An arginine in a helix, directly after a lysine and one turn beyond a methionine, is the most distinctive residue of this site on shikimate kinase from Rhodocytophaga. The binder is a nanobody, numbered sequentially rather than by an antibody scheme. Nothing here comes from experiment: every structure and outcome is a prediction.

Target sequence: MRIYLVGMPGSGKSTMGKALARLLQYTFIDLDDRIISQEGMSIAQIFEQKGENYFREAEKQALQATFEEQNILVATGGGTPCFFDNMEQINAQGTSIFLNIPLKQIAGRLSPEKNKKIIRPLFDGKSEEQIKESLQLMWEKRFPFYKQAHLHITSPQTKPEKVMEMLLKTNY

Starting nanobody: QVQLVESGGGLVQPGGRLRLSCAASGFTSYIEMSQWYRQSPGTERELVAAIFSFDGGTDYGDSVKGRFTISRDNAKTTVYLEMNSLKPEDTATYYCSAIAGAGFYWGRGTQVTVSS

Backbone model:
């Protein structure tokens, strides 16, 4: 079986993906890590040196390569489902899970106060509200693609064991 | 180091035009979305414009719609804000922001002053 996680940045695709892959005894794949390994440079360097169109083609090719693998769990990039026919191919070749975590929760995870790497931004004590506004805009653009997933997870408290139960019920 | 550096601010007359730039550097992750915010003293920071990497789509705050245009270069390393028909109400510090990987990033801001 092939399982694909889709959702907003900060929705927990990697964390949930690793836990779920361990429970299923599947190989965990971070799609961005595969692209980085294949290209020999970071995603940002790919954009800088080769541009977005090149990255999106590399992303499509990396995704398509997973369709030749079995017993894998793939964490996709936030934009992966939104380009080409990628979401249709994901749904045709595997089982998709949308981590539809409330935007307030995602904003908390992305907050400069909780993300120590962002200590230079102008502080005003309202960073989470501004992050949530930005996430809302992005979500509205991406939701038509994410909503096509076979399974939807809406609670940030959903345990990997529960997700595994949902997957096994869906596939019998 | 991840940095967003704004430039292009300044003093301009009502009805004037400015172009702001936001240079991104040190990012190792894909920039999912870039934005411009603005803030006047004593007010909350408000969204001005956003550009989405997945389709190049844009969104604007109601007060700037039709006057401001957000754009980016093909490498997504620089984001622009073209500001036309500037009004005294557009006087603010303008901040660039980005969502990339699991983080939300802000620049230091550039001042735009529209004075008759």
């Amino acid at each position: 079986m092939r399982i694909y996680l889709v959702g907003m940045p900060g929705s927990g695709k990697s964390t949930m993906g690793k836990a779920l892959a361990r429970l299923l005894q599947y190989t965990f794949i971070d799609l961005d890590d595969r692209i980085i390994s294949q290209e020999g440079m970071s995603i940002a360097q790919i954009f800088e040196q080769k541009g977005e169109n090149y990255f999106r083609e590399a992303e499509k090719q990396a995704l398509q390569a997973t369709f030749e693998e079995q017993n894998i769990l793939v964490a996709t990039g936030g934009g992966t489902p939104c380009f080409f026919d990628n979401m249709e191919q994901i749904n045709a070749q595997g089982t998709s899970i949308f981590l539809n975590i409330p935007l307030k929760q995602i904003a908390g995870r992305l907050s400069p106060e909780k993300n120590k790497k962002i200590i230079r931004p102008l502080f005003d004590g309202k960073s989470e509200e501004q992050i949530k506004e930005s996430l809302q805009l992005m979500w509205e653009k991406r939701f038509p693609f994410y909503k096509q997933a076979h399974l939807h997870i809406t609670s940030p408290q959903t345990k990997p064991e529960k997700v595994m139960e949902m997957l096994l019920k869906t596939n019998y | 180091q991840v940095q967003l550096v704004e430039s292009g601010g300044g003093l301009v007359q009502p009805g004037g035009r400015l172009r702001l730039s936001c240079a991104a550097s040190g990012f190792t992750s894909y920039i999912e979305m870039s934005q411009w915010y603005r803030q006047s003293p004593g007010t909350e920071r408000e969204l001005v414009a956003a550009i989405f990497s997945f389709d190049g789509g844009t969104d604007y705050g109601d007060s700037v719609k039709g006057r401001f245009t957000i754009s980016r270069d093909n490498a997504k390393t620089t984001v622009y804000l073209e500001m036309n028909s500037l009004k005294p109400e557009d006087t603010a510090t303008y901040y660039c922001s980005a969502i990339a990987g699991a983080g939300f990033y802000w620049g230091r801001g550039t001042q735009v002053t529209v004075s008759s």

Each design adds mutations to the template, meaning the best design so far. The first template is the starting nanobody, whose position on the target cannot be modelled reliably.

Design 1 introduces F54V and D55P into CDR2, for a large predicted gain, and becomes the template. A defined complex appears, with V54 against target C82 and K141 and P55 against target F83. A compact, nonpolar pair plausibly fits here better than a ring and a carboxylate, and proline may stiffen the loop.

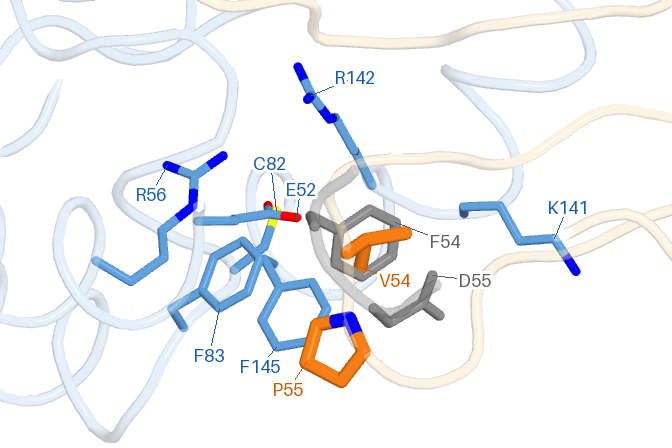
F54V and D55P near target C82, F83 and K141, with old side chains gray, new ones orange and target residues blue. Throughout, dashed lines are the polar contacts of just the one model drawn; the text counts only contacts that most of the models share.

Design 2 carries S29I in CDR1 and G103D in CDR3, and comes out behind in the prediction. Both positions remain marginal to the interface. Binder K76 gains a salt bridge to target E52, but binder R45 and I99 lose contact with target Q130 and L135, so the cost may be indirect.

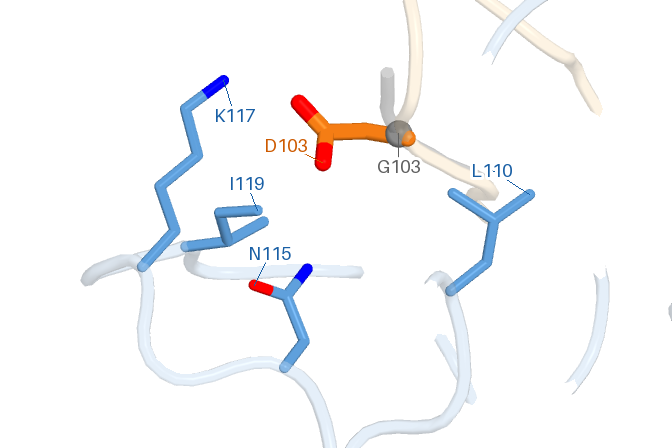
G103D near target L110, N115 and K117.

Design 3, with V54K and D59V in CDR2, is predicted to destabilize the complex severely. No reliable placement remains. Valine lay against target K141, which a lysine could repel, and D59V removes a nearby negative charge.

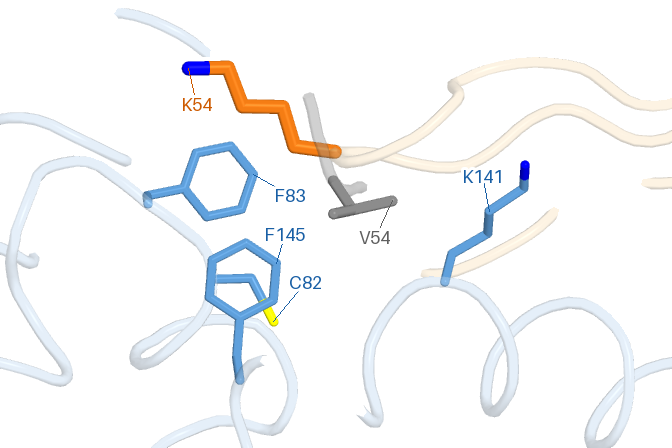
V54K with target C82, F83 and K141.

Design 4 pairs S29V with P55F and is expected to be a far weaker binder. The binding mode becomes uncertain. S29 only grazed the target, whereas P55 rested on target F83, so added bulk or lost rigidity at 55 is the likelier explanation.

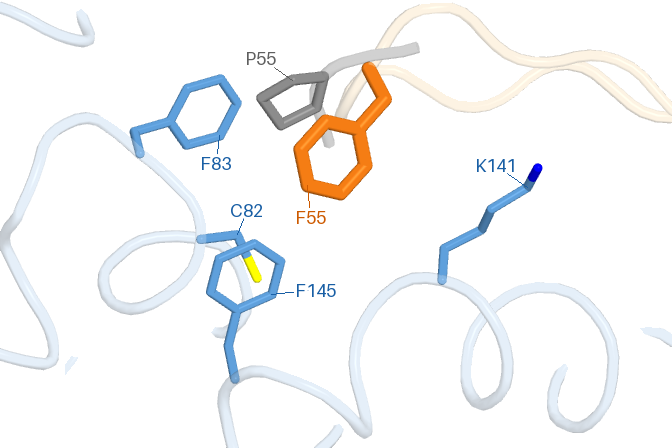
P55F beside target C82 and F83.

In design 5, the CDR3 mutations I99F and F104A give a predicted loss. F99 keeps target L135 and reaches L110, I131 and S134, but gives up M138, while A104 offers target I131 much less surface. Binder M33 also parts from target L137. Moving the ring between positions apparently fits less well.

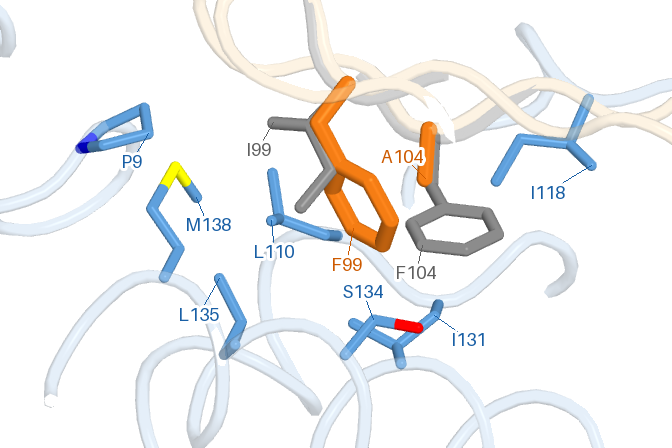
I99F and F104A among target L110, I131, L135 and M138.

With V54M and F104K, design 6 has lower predicted affinity. M54 extends to target F83, R142 and F145, and K104 keeps target I131 while hydrogen bonding to Q130 and S134. However, binder Y30 loses target F55, and binder E32 loses packing against R142. The longer side chains may gain contacts at CDR1's expense.

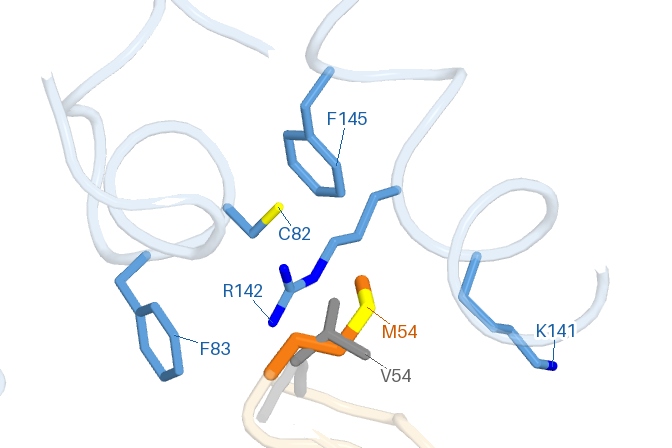
V54M among target C82, F83, R142 and F145.

Design 7 combines T28A and F104M, and trails the template in the prediction. A28 loses threonine's faint contacts with target S42, I43 and A44, while methionine meets target I131 as phenylalanine did. These small differences do not clearly explain the result.

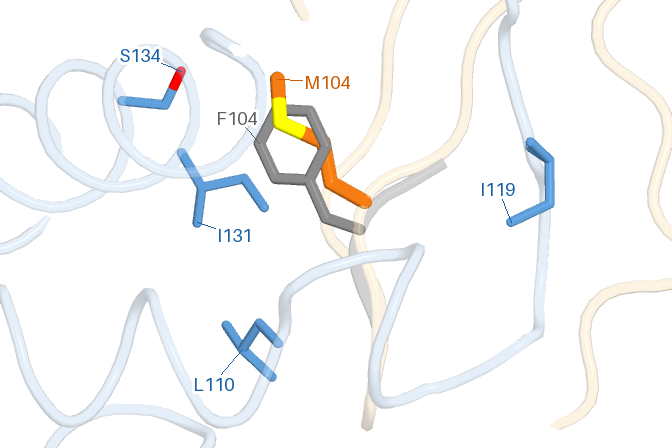
F104M near target I131 and S134.

Design 8, bearing F52T and F104Y, is predicted to stabilize the complex and is the new template. In CDR2, T52 releases target L137 but keeps M138 and K141. Y104 stays on target I131 and adds a hydroxyl. Less crowding at 52 or a more polar ring at 104 could be responsible.

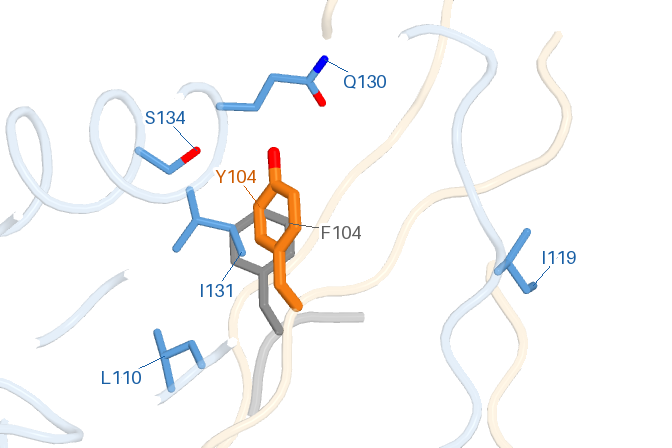
F104Y with target Q130, I131 and S134.

Design 9 makes V54F and Y104L, at a large predicted loss. The nanobody no longer settles in a dependable position. As in the starting sequence, phenylalanine at 54 may be too bulky beside target C82 and K141, although removing the ring at 104 could contribute.

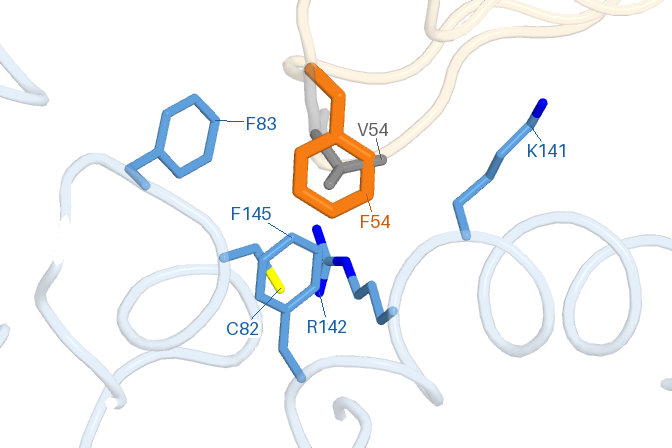
V54F near target C82, K141 and R142.

Design 10, with E32D and Y104M, is level with the template in the prediction and is not adopted. The shorter acid in CDR1 preserves the salt bridge to target R142 and the contacts with P9 and M138. M104 still meets target I131. Binder R45 loses its salt bridge to target E133 without evident net cost.

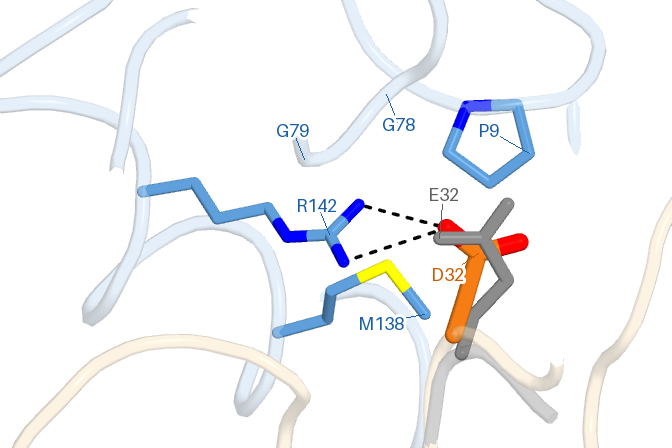
E32D with target P9, M138 and R142.

Design 11 places T28I and M33F in CDR1, comes out ahead in the prediction and becomes the template. I28 only brushes target A44, as threonine did. F33 covers target S134, L137 and M138 like methionine, perhaps more snugly with its rigid ring. Binder F27, Y37 and W106 gain contacts with target A44, F123 and P112, respectively, though Y37 loses a hydrogen bond to S134.

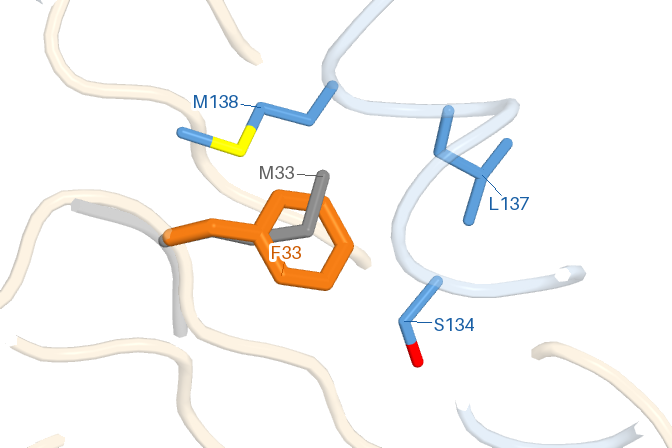
M33F against target S134, L137 and M138.

Design 12 alters CDR2 with S53Y and P55V, and is expected to be a weaker binder. Serine's hydrogen bonds to target E52 and R56 disappear, and V55 does not maintain proline's contact with target F83. Tyrosine probably holds its hydroxyl too far out to replace serine's.

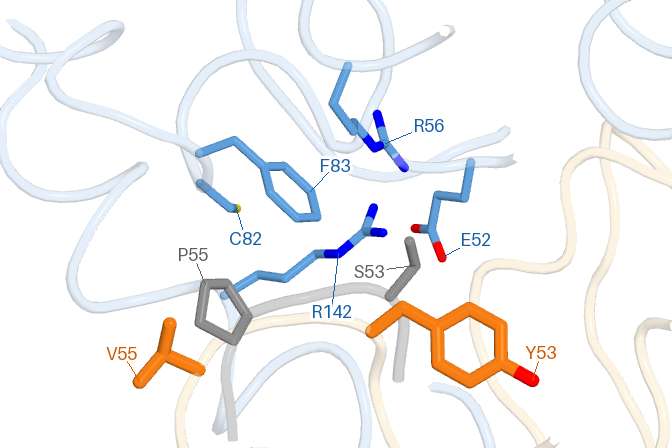
S53Y and P55V near target E52, R56 and F83.

For design 13, V54G and G103R leave predicted affinity about unchanged, and the template stays. Glycine gives up valine's contacts with target C82 and R142, while R103 remains peripheral near target L110. A new hydrogen bond from the binder's G56 backbone to target K141 may compensate.

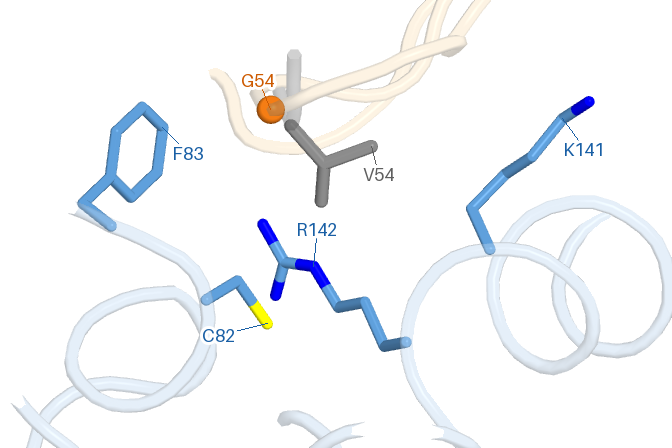
V54G near target C82, F83 and R142.

Design 14 contains Y30D and A50S, and is predicted to destabilize the complex. Y30 in CDR1 lay against target I43, F47 and F55. Aspartate keeps only F47 of these and, despite a salt bridge to target R56, approaches the like charge of target D32. Position 50 hardly meets the target either way, which points to the lost ring.

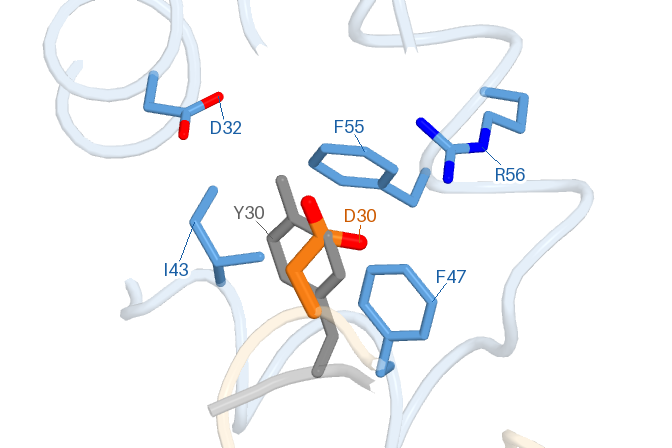
Y30D among target D32, I43, F47, F55 and R56.

Design 15, with Q35D and T52I, falls far behind in the prediction. D35 still hydrogen bonds to target S134, and I52 still meets target M138 and K141. Elsewhere, binder D59 loses its salt bridge to K141, and binder E32 and Y37 lose packing against target R142 and F123. Added charge or bulk may disturb these neighbors.

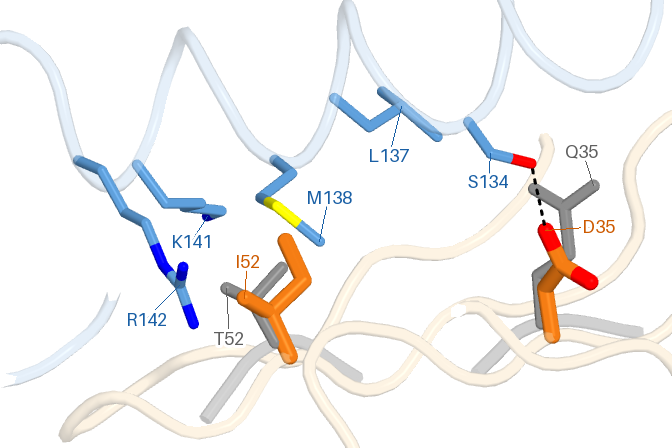
T52I and Q35D near target S134, M138 and K141.

Design 16 trims CDR3 with S97G and I99V, and predicted affinity is lower. Glycine drops serine's faint contacts, and V99 touches target P9 instead of S134 and L135. Valine may be too short to reach that helix.

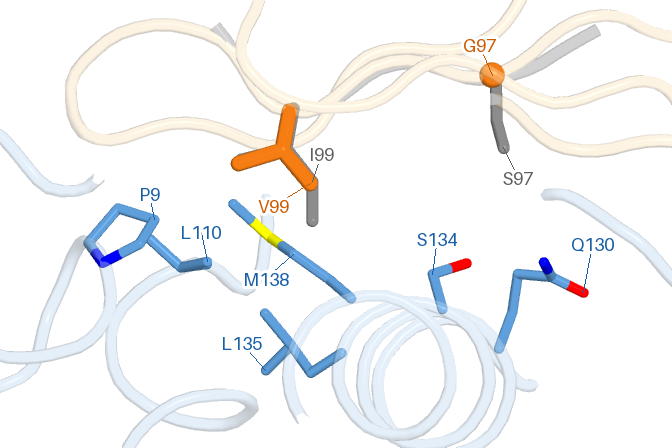
I99V and S97G with target P9, S134 and L135.

Design 17, carrying F33L and S53W, is expected to be a much weaker binder. The nanobody shifts, L33 loses target L137, and W53 forfeits the hydrogen bonds to target E52 and R56. Together with design 12, this suggests that large rings do not suit position 53.

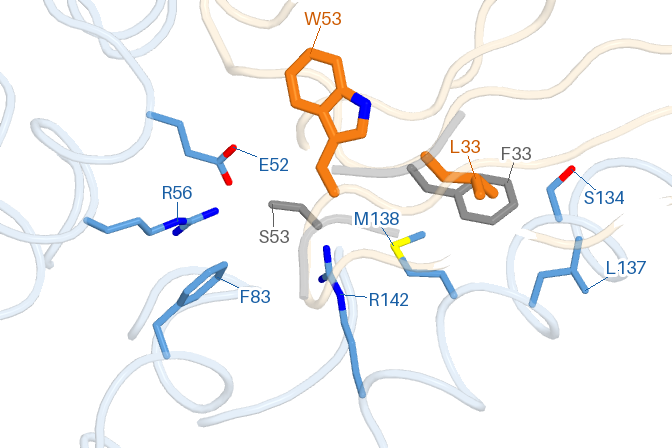
F33L and S53W with target E52, R56, L137 and M138.

Design 18 introduces I28L and G57L, with a large predicted loss. L28 remains marginal, while L57 in CDR2 now meets target L137. The nanobody moves, and binder E32 loses packing against target M138 and R142. A side chain in place of glycine may pry the surfaces apart.

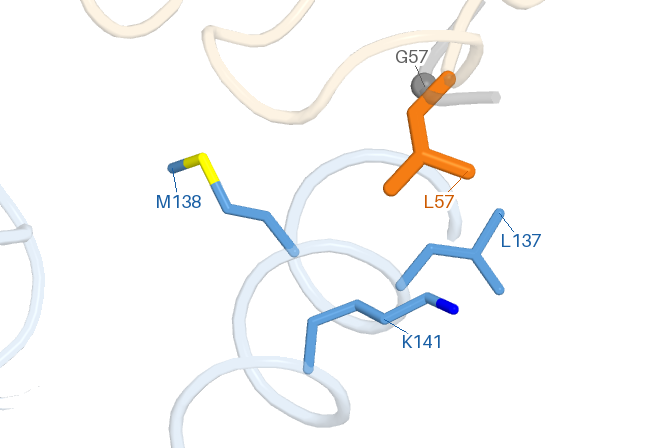
G57L near target L137, M138 and K141, with the old binder overlaid on the new pose.

The best design overall is design 11, which carries T28I, M33F, F52T, F54V, D55P and F104Y. Its interface is modelled with confidence, and it is far ahead of the start in the prediction.

Final nanobody: QVQLVESGGGLVQPGGRLRLSCAASGFISYIEFSQWYRQSPGTERELVAAITSVPGGTDYGDSVKGRFTISRDNAKTTVYLEMNSLKPEDTATYYCSAIAGAGYYWGRGTQVTVSS

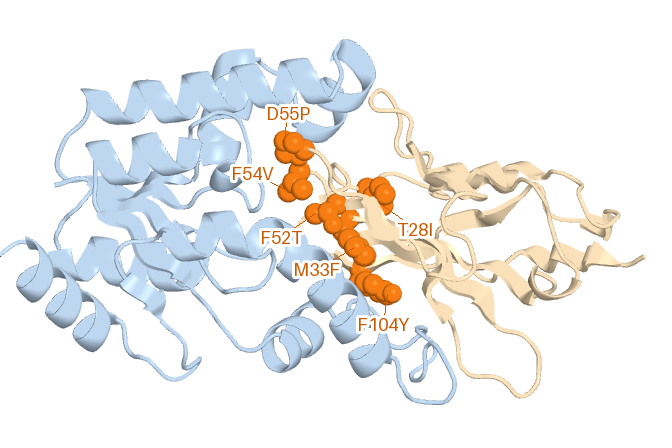
The final complex, with the target pale blue, the binder pale orange and side chains that differ from the start as orange spheres.

The predictions favor a binder that covers the target helix from Q130 to R142 with nonpolar side chains and meets its charges with opposite ones. Along this helix, F33 lies on target L137 and M138, I99 on L135, and Y104 on I131 with hydrogen bonds to Q130 and S134. An acid of either length at binder position 32 pairs with target R142, and binder D59 pairs with K141. Beside the helix, the favored features are a ring at 30 for target I43, F47 and F55, and a compact CDR2: threonine at 52, serine at 53 for target E52 and R56, a small residue at 54, proline at 55 for target F83, and glycine at 57.

Because mutations come in pairs, these individual preferences are inferences. The predictions argue against large rings at binder positions 53 to 55, lysine at 54, added bulk at 57 and aspartate at 30 or 35, and against new contacts that cost CDR1 its existing ones.